# Mutating a nanobody against a Rieske domain protein

A tryptophan sits on a loop of the Rieske 2Fe-2S domain-containing protein from Myxococcota, in a site that mixes hydrophobic side chains, accessible backbone and arginines. A nanobody aimed at this site went through a series of mutations, each made on the best design so far, the current lead. None of these binders was made or assayed, so every structure and binding effect is a prediction.

Target sequence: MPLRVRVCRIADVPVGEIRAFTVRGVTWPVIVVYVDGELVAVPGVCPHEDVALADGYLDGQAIICPAHAYRFDLHTGRCRHDAGLELRRYPITVIGDEIWVDLL

Starting nanobody: EVQLVESGGGLVQPGGSLTLSCAASGFTIDDYISAWYRQAPGKKRELVAGITDEVNINYMDSVKGRFTISRDNAKNSVYLQMNSLRAEDTAVYYCAALLLQFRGIIEYWGQGTLVTVSS

Numbering runs sequentially along each chain and follows no antibody scheme. At the start, the binder's CDR3 lay along the target loop from Gly25 to Trp28, with binder Leu100 making backbone hydrogen bonds to it. In CDR1, Asp30 formed a salt bridge with target Arg24, while CDR2 and framework Leu47 met the target's N-terminal stretch.

1. Relative to the starting design, Asn56Tyr weakened the predicted association. The CDR2 asparagine had rested against target Val5 and Arg6 and hydrogen-bonded to the Arg6 backbone. Tyrosine lost all of this and only grazed target Trp100, suggesting that the ring could not stand in for the compact amide. Target Arg24 also switched its salt bridge from binder Asp30 to Asp53. The mutation was dropped.

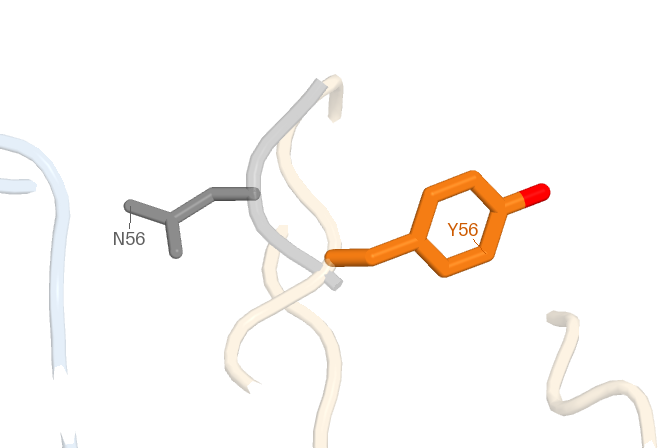
Asn56Tyr, with the old binder laid onto the new pose, the old side chain gray and the new one orange; target residues, blue in other close-ups, are too distant to be drawn. Throughout, dashed lines are the polar contacts of just the one model drawn; the text follows the consensus of the predictions, so the two can differ.

2. Leu100Trp in the binder was expected to leave affinity about intact. Leucine had paired its backbone with target Gly25 and Thr27 and touched Val26, Trp28, Leu103 and Leu104. With tryptophan, the nanobody took a different pose, setting the ring against target Trp28, Val45 and Asp50. One arrangement apparently substituted for the other, and leucine stayed.

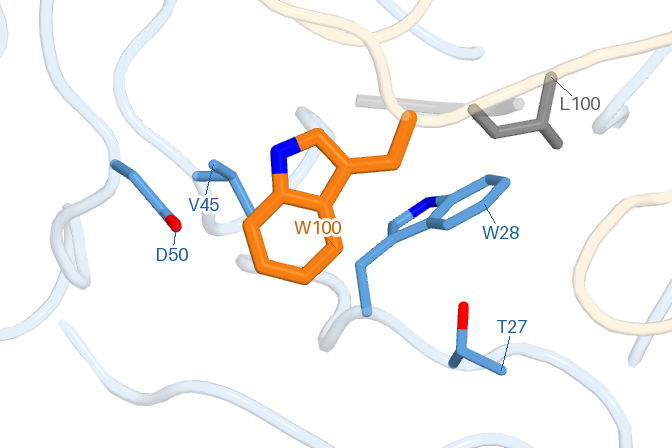
Leu100Trp with target Thr27, Trp28, Val45 and Asp50, the old binder laid onto the new pose.

3. The binder bearing Tyr59Trp was modelled to engage the target about as tightly as the current lead. Either ring at this CDR2 position merely brushed target Met1, so the extra aromatic surface seemed to find nothing to cover. Tyrosine was retained.

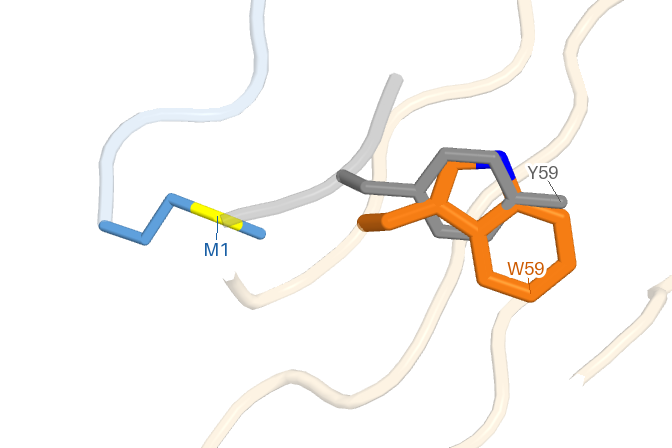
Tyr59Trp beside target Met1.

4. Relative to the current lead, Phe102Leu did not appreciably alter the computed association. The CDR3 phenylalanine had reached target Trp28, Pro43 and Val45, whereas leucine kept only Val45. The ring's wider reach was evidently worth little, and the lead was unchanged.

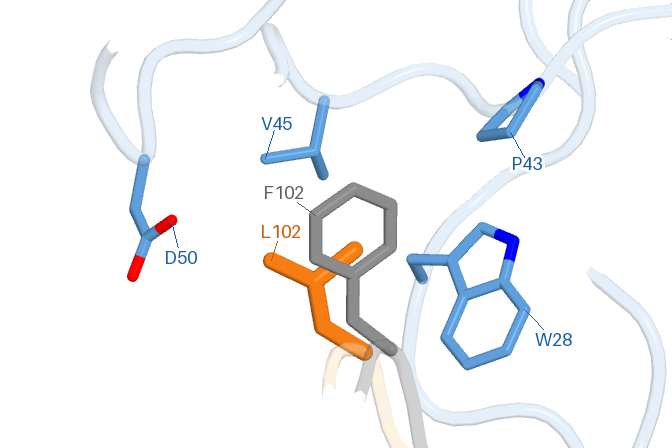
Phe102Leu with target Trp28, Pro43, Val45 and Asp50.

5. Asn58Asp was expected to raise affinity for the target. The CDR2 asparagine had only skimmed target Met1, Pro2, Arg4 and Trp100. Aspartate settled against Arg4 and Trp100 and formed a salt bridge with the arginine. Since the two side chains are nearly the same shape, the added negative charge was the likely cause. This mutant became the current lead.

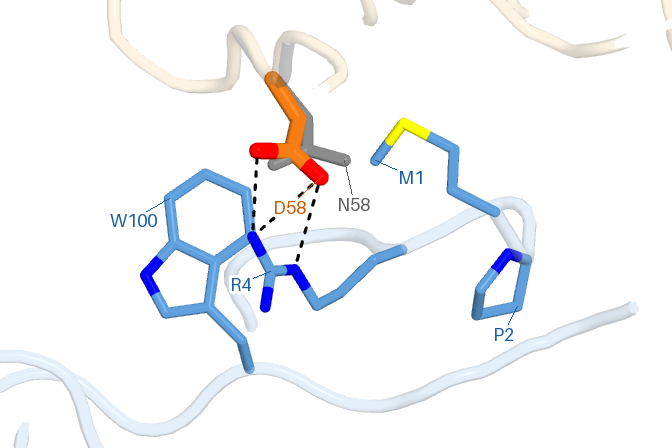
Asn58Asp with target Met1, Pro2, Arg4 and Trp100.

6. The binder bearing Tyr32Phe, Asn56Met and Leu99Phe was predicted to engage the target far less tightly than the current lead. Previously, CDR1 Tyr32 had grazed target Gly25, Asn56 had held Val5 and Arg6, and CDR3 Leu99 had lain against Gly25 and Thr27. The mutant could not be placed reliably on the target. Methionine lacks asparagine's hydrogen-bonding amide, which may have contributed, but no single mutation could be blamed. All three were discarded.

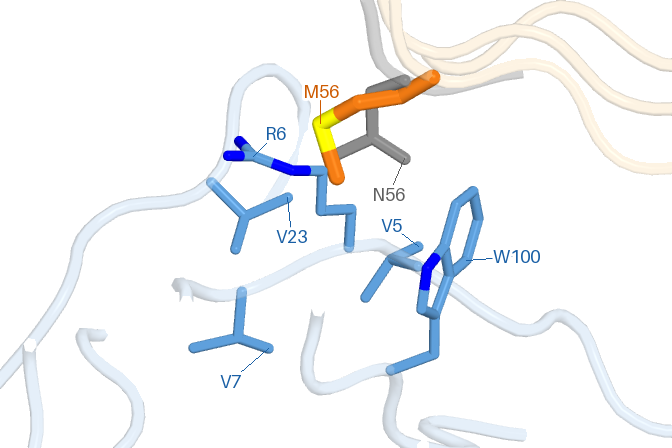
Asn56Met with target Val5, Arg6, Val7, Val23 and Trp100.

7. Relative to the current lead, Thr52Trp with Leu100Ser greatly weakened the predicted association. CDR2 Thr52 had lightly touched target Val5 and Arg24, while Leu100 had nestled among target Val26, Leu103 and Leu104. No dependable pose emerged for the mutant. Crowding at position 52 and lost hydrophobic contact at 100 were both plausible causes, and neither mutation was kept.

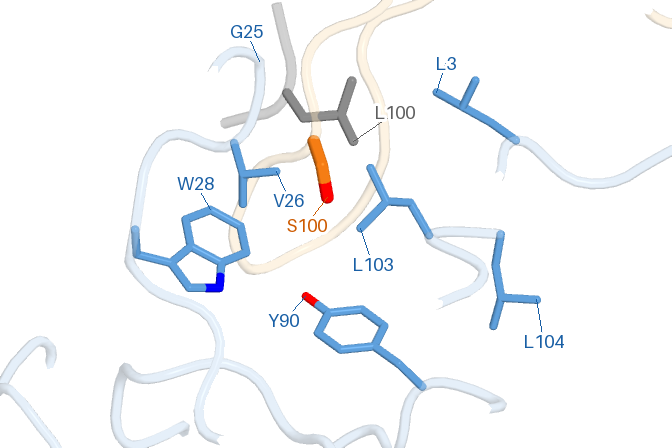
Leu100Ser amid target residues including Gly25, Val26, Trp28, Leu103 and Leu104.

8. Leu100Val in the binder was expected to raise affinity. Valine preserved the backbone hydrogen bonds to target Gly25 and Thr27 and the contacts with Val26 and Leu103. It gave up target Leu104, and binder Leu99 eased off Thr27, so the contacts alone did not explain the gain. Valine branches at its beta carbon and favors an extended backbone, which may have suited the strand-like pairing. It was carried forward.

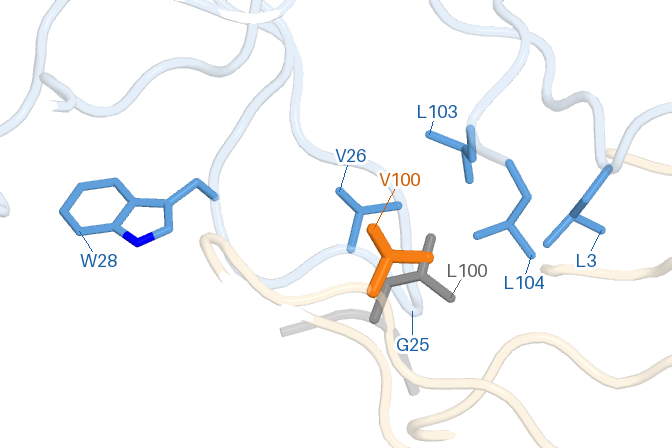
Leu100Val with target Leu3, Gly25, Val26, Trp28, Leu103 and Leu104.

9. The binder bearing Leu98Phe and Phe102Ser, both in CDR3, was modelled to engage the target more tightly than the current lead. Leu98 had scarcely reached target Leu3, Gly25 and Leu104, but phenylalanine sat firmly against both leucines. At 102, serine kept target Val45 and lost Pro47. Better hydrophobic filling at 98 was a reasonable explanation, although neither mutation was tried alone. Both joined the lead.

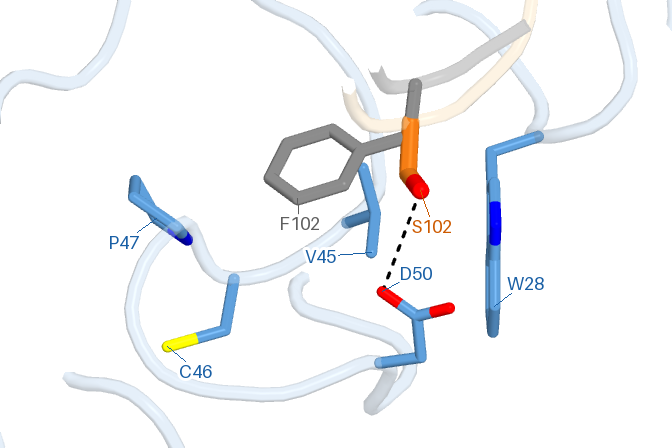
Phe102Ser with target Trp28, Val45, Cys46, Pro47 and Asp50.

10. Relative to the current lead, Asp30Ala left the computed association essentially unaltered. Alanine lost the salt bridge and most of the contact with target Arg24. Meanwhile, binder Arg103 gained a salt bridge with target Asp50, and binder Arg71 no longer sat near the like-charged Arg24. These shifts may have offset the loss. Aspartate stayed.

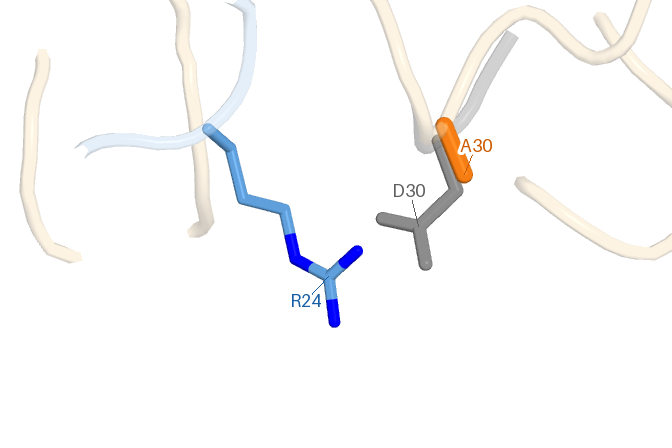
Asp30Ala beside target Arg24.

11. Val55Glu was expected to leave affinity much as it was. This CDR2 position hydrogen-bonded to target Arg6 through its own backbone, which either residue could supply. The new carboxylate formed no salt bridge with the arginine, and the mutation was not kept.

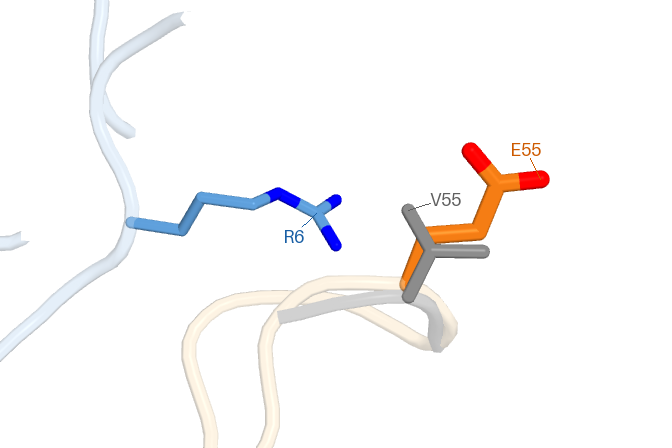
Val55Glu beside target Arg6.

12. The binder bearing Ile57Tyr and Val100Ile was predicted to hold the target about as tightly as the current lead. CDR2 position 57 stayed in glancing contact with target Trp100. Binder Ile100, beta-branched like valine, kept the backbone pairing and target Val26 while trading Leu103 for Leu104. New links from binder Thr52 to the target Arg24 backbone and from binder Arg103 to target Asp50 brought no evident net benefit, and the lead stood.

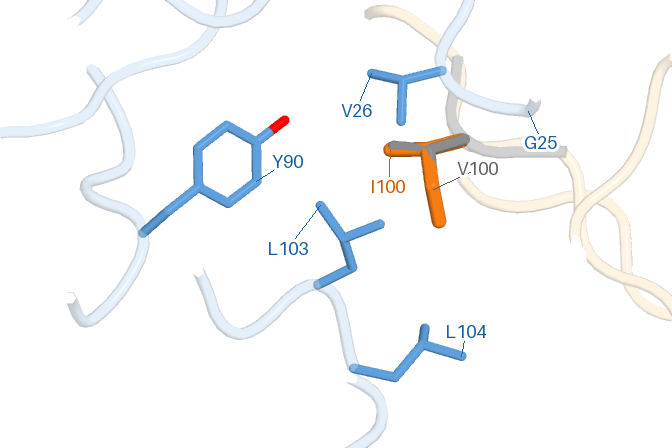
Val100Ile with target Gly25, Val26, Tyr90, Leu103 and Leu104.

13. Relative to the current lead, Asp30Ser with Thr52Ile sharply weakened the modelled association. Serine lost the salt bridge to target Arg24, while isoleucine pressed against Arg24 as well as threonine's partner, Val5. Binder Asp58 loosened from target Arg4 and Trp100, and binder Phe98 from Leu3. Because alanine had been tolerated at 30, suspicion fell on the bulkier residue at 52, though this mutant could not prove it. Both were dropped.

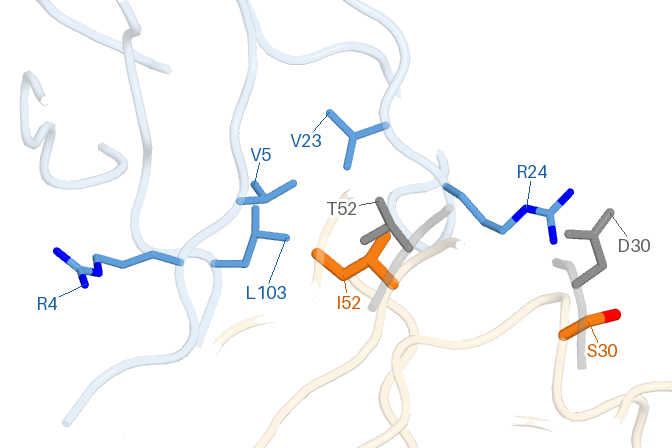
Thr52Ile and Asp30Ser with target Arg4, Val5, Val23, Arg24 and Leu103.

14. Ser102Pro was expected to leave affinity roughly intact. Proline kept serine's contact with target Val45 and added Trp28. As with Phe102Leu, touching that tryptophan from this position seemed to matter little. Serine remained.

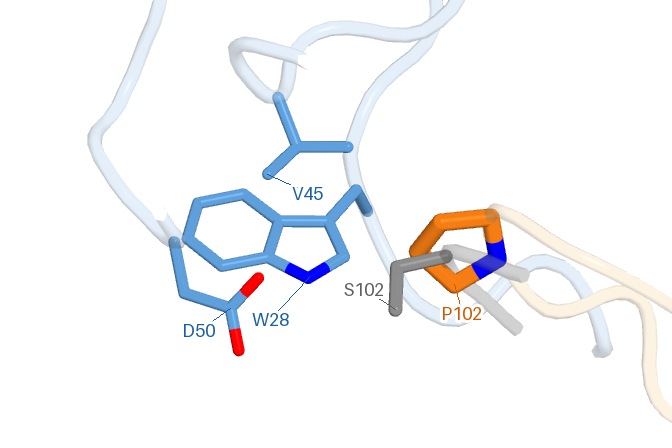
Ser102Pro with target Trp28, Val45 and Asp50.

15. The binder bearing Phe98Gln was computed to engage the target far less tightly than the current lead. Glutamine abandoned target Leu3 and Leu104 for a hydrogen bond to Arg88. The pose shifted, and despite some new contacts, binder Asp30 lost its salt bridge and Ile33 left target Gly25. A polar amide was probably a poor replacement for a ring that had anchored the binder against two leucines. Phenylalanine stayed.

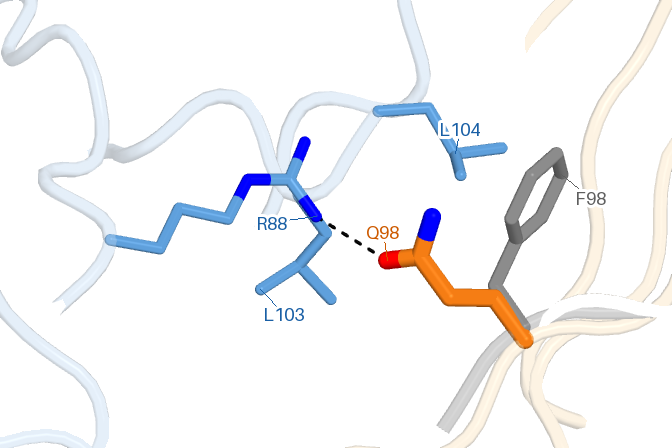
Phe98Gln with target Arg88, Leu103 and Leu104, the old binder laid onto the new pose.

16. Relative to the current lead, Asp58Gly greatly weakened the predicted association. Glycine made no lasting contact, forfeiting target Trp100 and the salt bridge to Arg4. Farther away, binder Phe98 lost target Leu3 and binder Val100 lost target Leu103, suggesting that the aspartate helped seat the wider interface. It was retained.

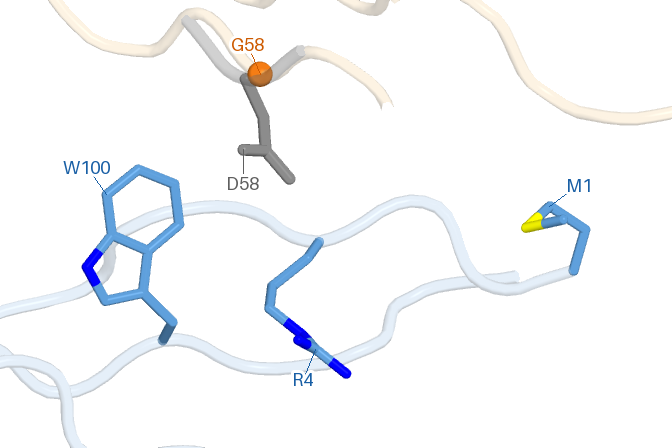
Asp58Gly with target Met1, Arg4 and Trp100.

17. Gln101Arg was expected to leave affinity about the same. Both residues at this CDR3 position only brushed target Thr27, and the added positive charge found no acidic partner. The lead did not change.

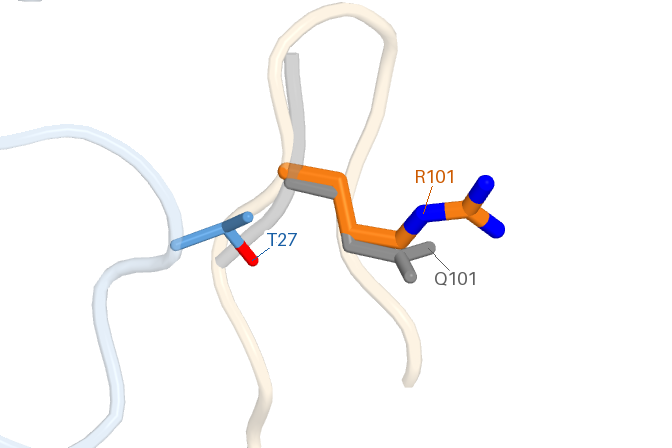
Gln101Arg beside target Thr27.

18. The binder bearing Tyr32Phe, Thr52Ala and Gln101Leu was predicted to engage the target more tightly than the current lead. Positions 32 and 101 still just skimmed target Gly25 and Thr27, respectively. Where Thr52 had leaned on target Val5, alanine only grazed Val5 and Arg24. Binder Asn56 gained contact with Val5 and Leu99 with Thr27, while Asp30 sat less snugly against Arg24. A smaller residue at 52 may have let its neighbors settle, but the three effects could not be separated. All were kept.

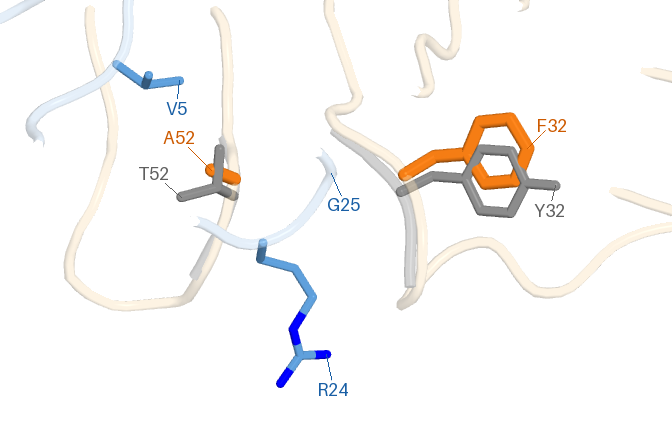
Thr52Ala and Tyr32Phe with target Val5, Arg24 and Gly25.

That mutant was the best design overall, combining Tyr32Phe, Thr52Ala, Asn58Asp, Leu98Phe, Leu100Val, Gln101Leu and Phe102Ser. Its predicted binding was far better than that of the starting nanobody, and its interface was modelled with confidence.

Final nanobody: EVQLVESGGGLVQPGGSLTLSCAASGFTIDDFISAWYRQAPGKKRELVAGIADEVNIDYMDSVKGRFTISRDNAKNSVYLQMNSLRAEDTAVYYCAAFLVLSRGIIEYWGQGTLVTVSS

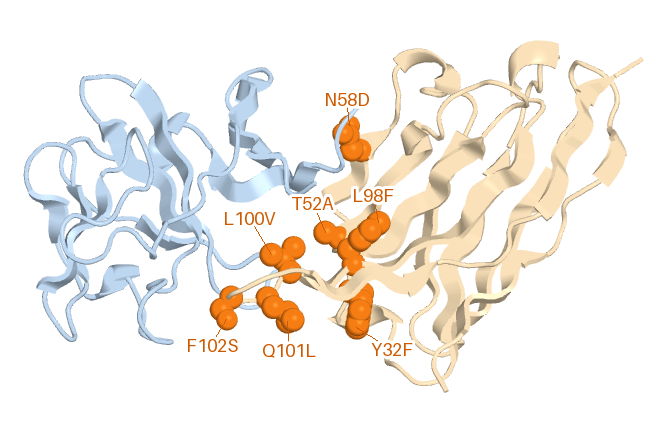
The whole final complex, with the target pale blue, the binder pale orange and the side chains that differ from the start as orange spheres.

For this target, the predictions favored three anchors on the binder. Aspartate at 58 paired with target Arg4 beside Trp100, and phenylalanine at 98 covered target Leu3 and Leu104. A beta-branched hydrophobic residue at 100, valine or apparently isoleucine, rested against target Val26 while its backbone bonded to Gly25 and Thr27. Asparagine at 56, hydrogen-bonded to the target Arg6 backbone, was also worth preserving. Binder positions 30, 55, 59, 101 and 102 tolerated the single substitutions tried.

The predictions argued against removing the acid at 58, putting a polar side chain at 98 or placing a large ring at 56. More tentatively, since the evidence came from combined mutations, they favored keeping position 52 small and avoiding serine at 100.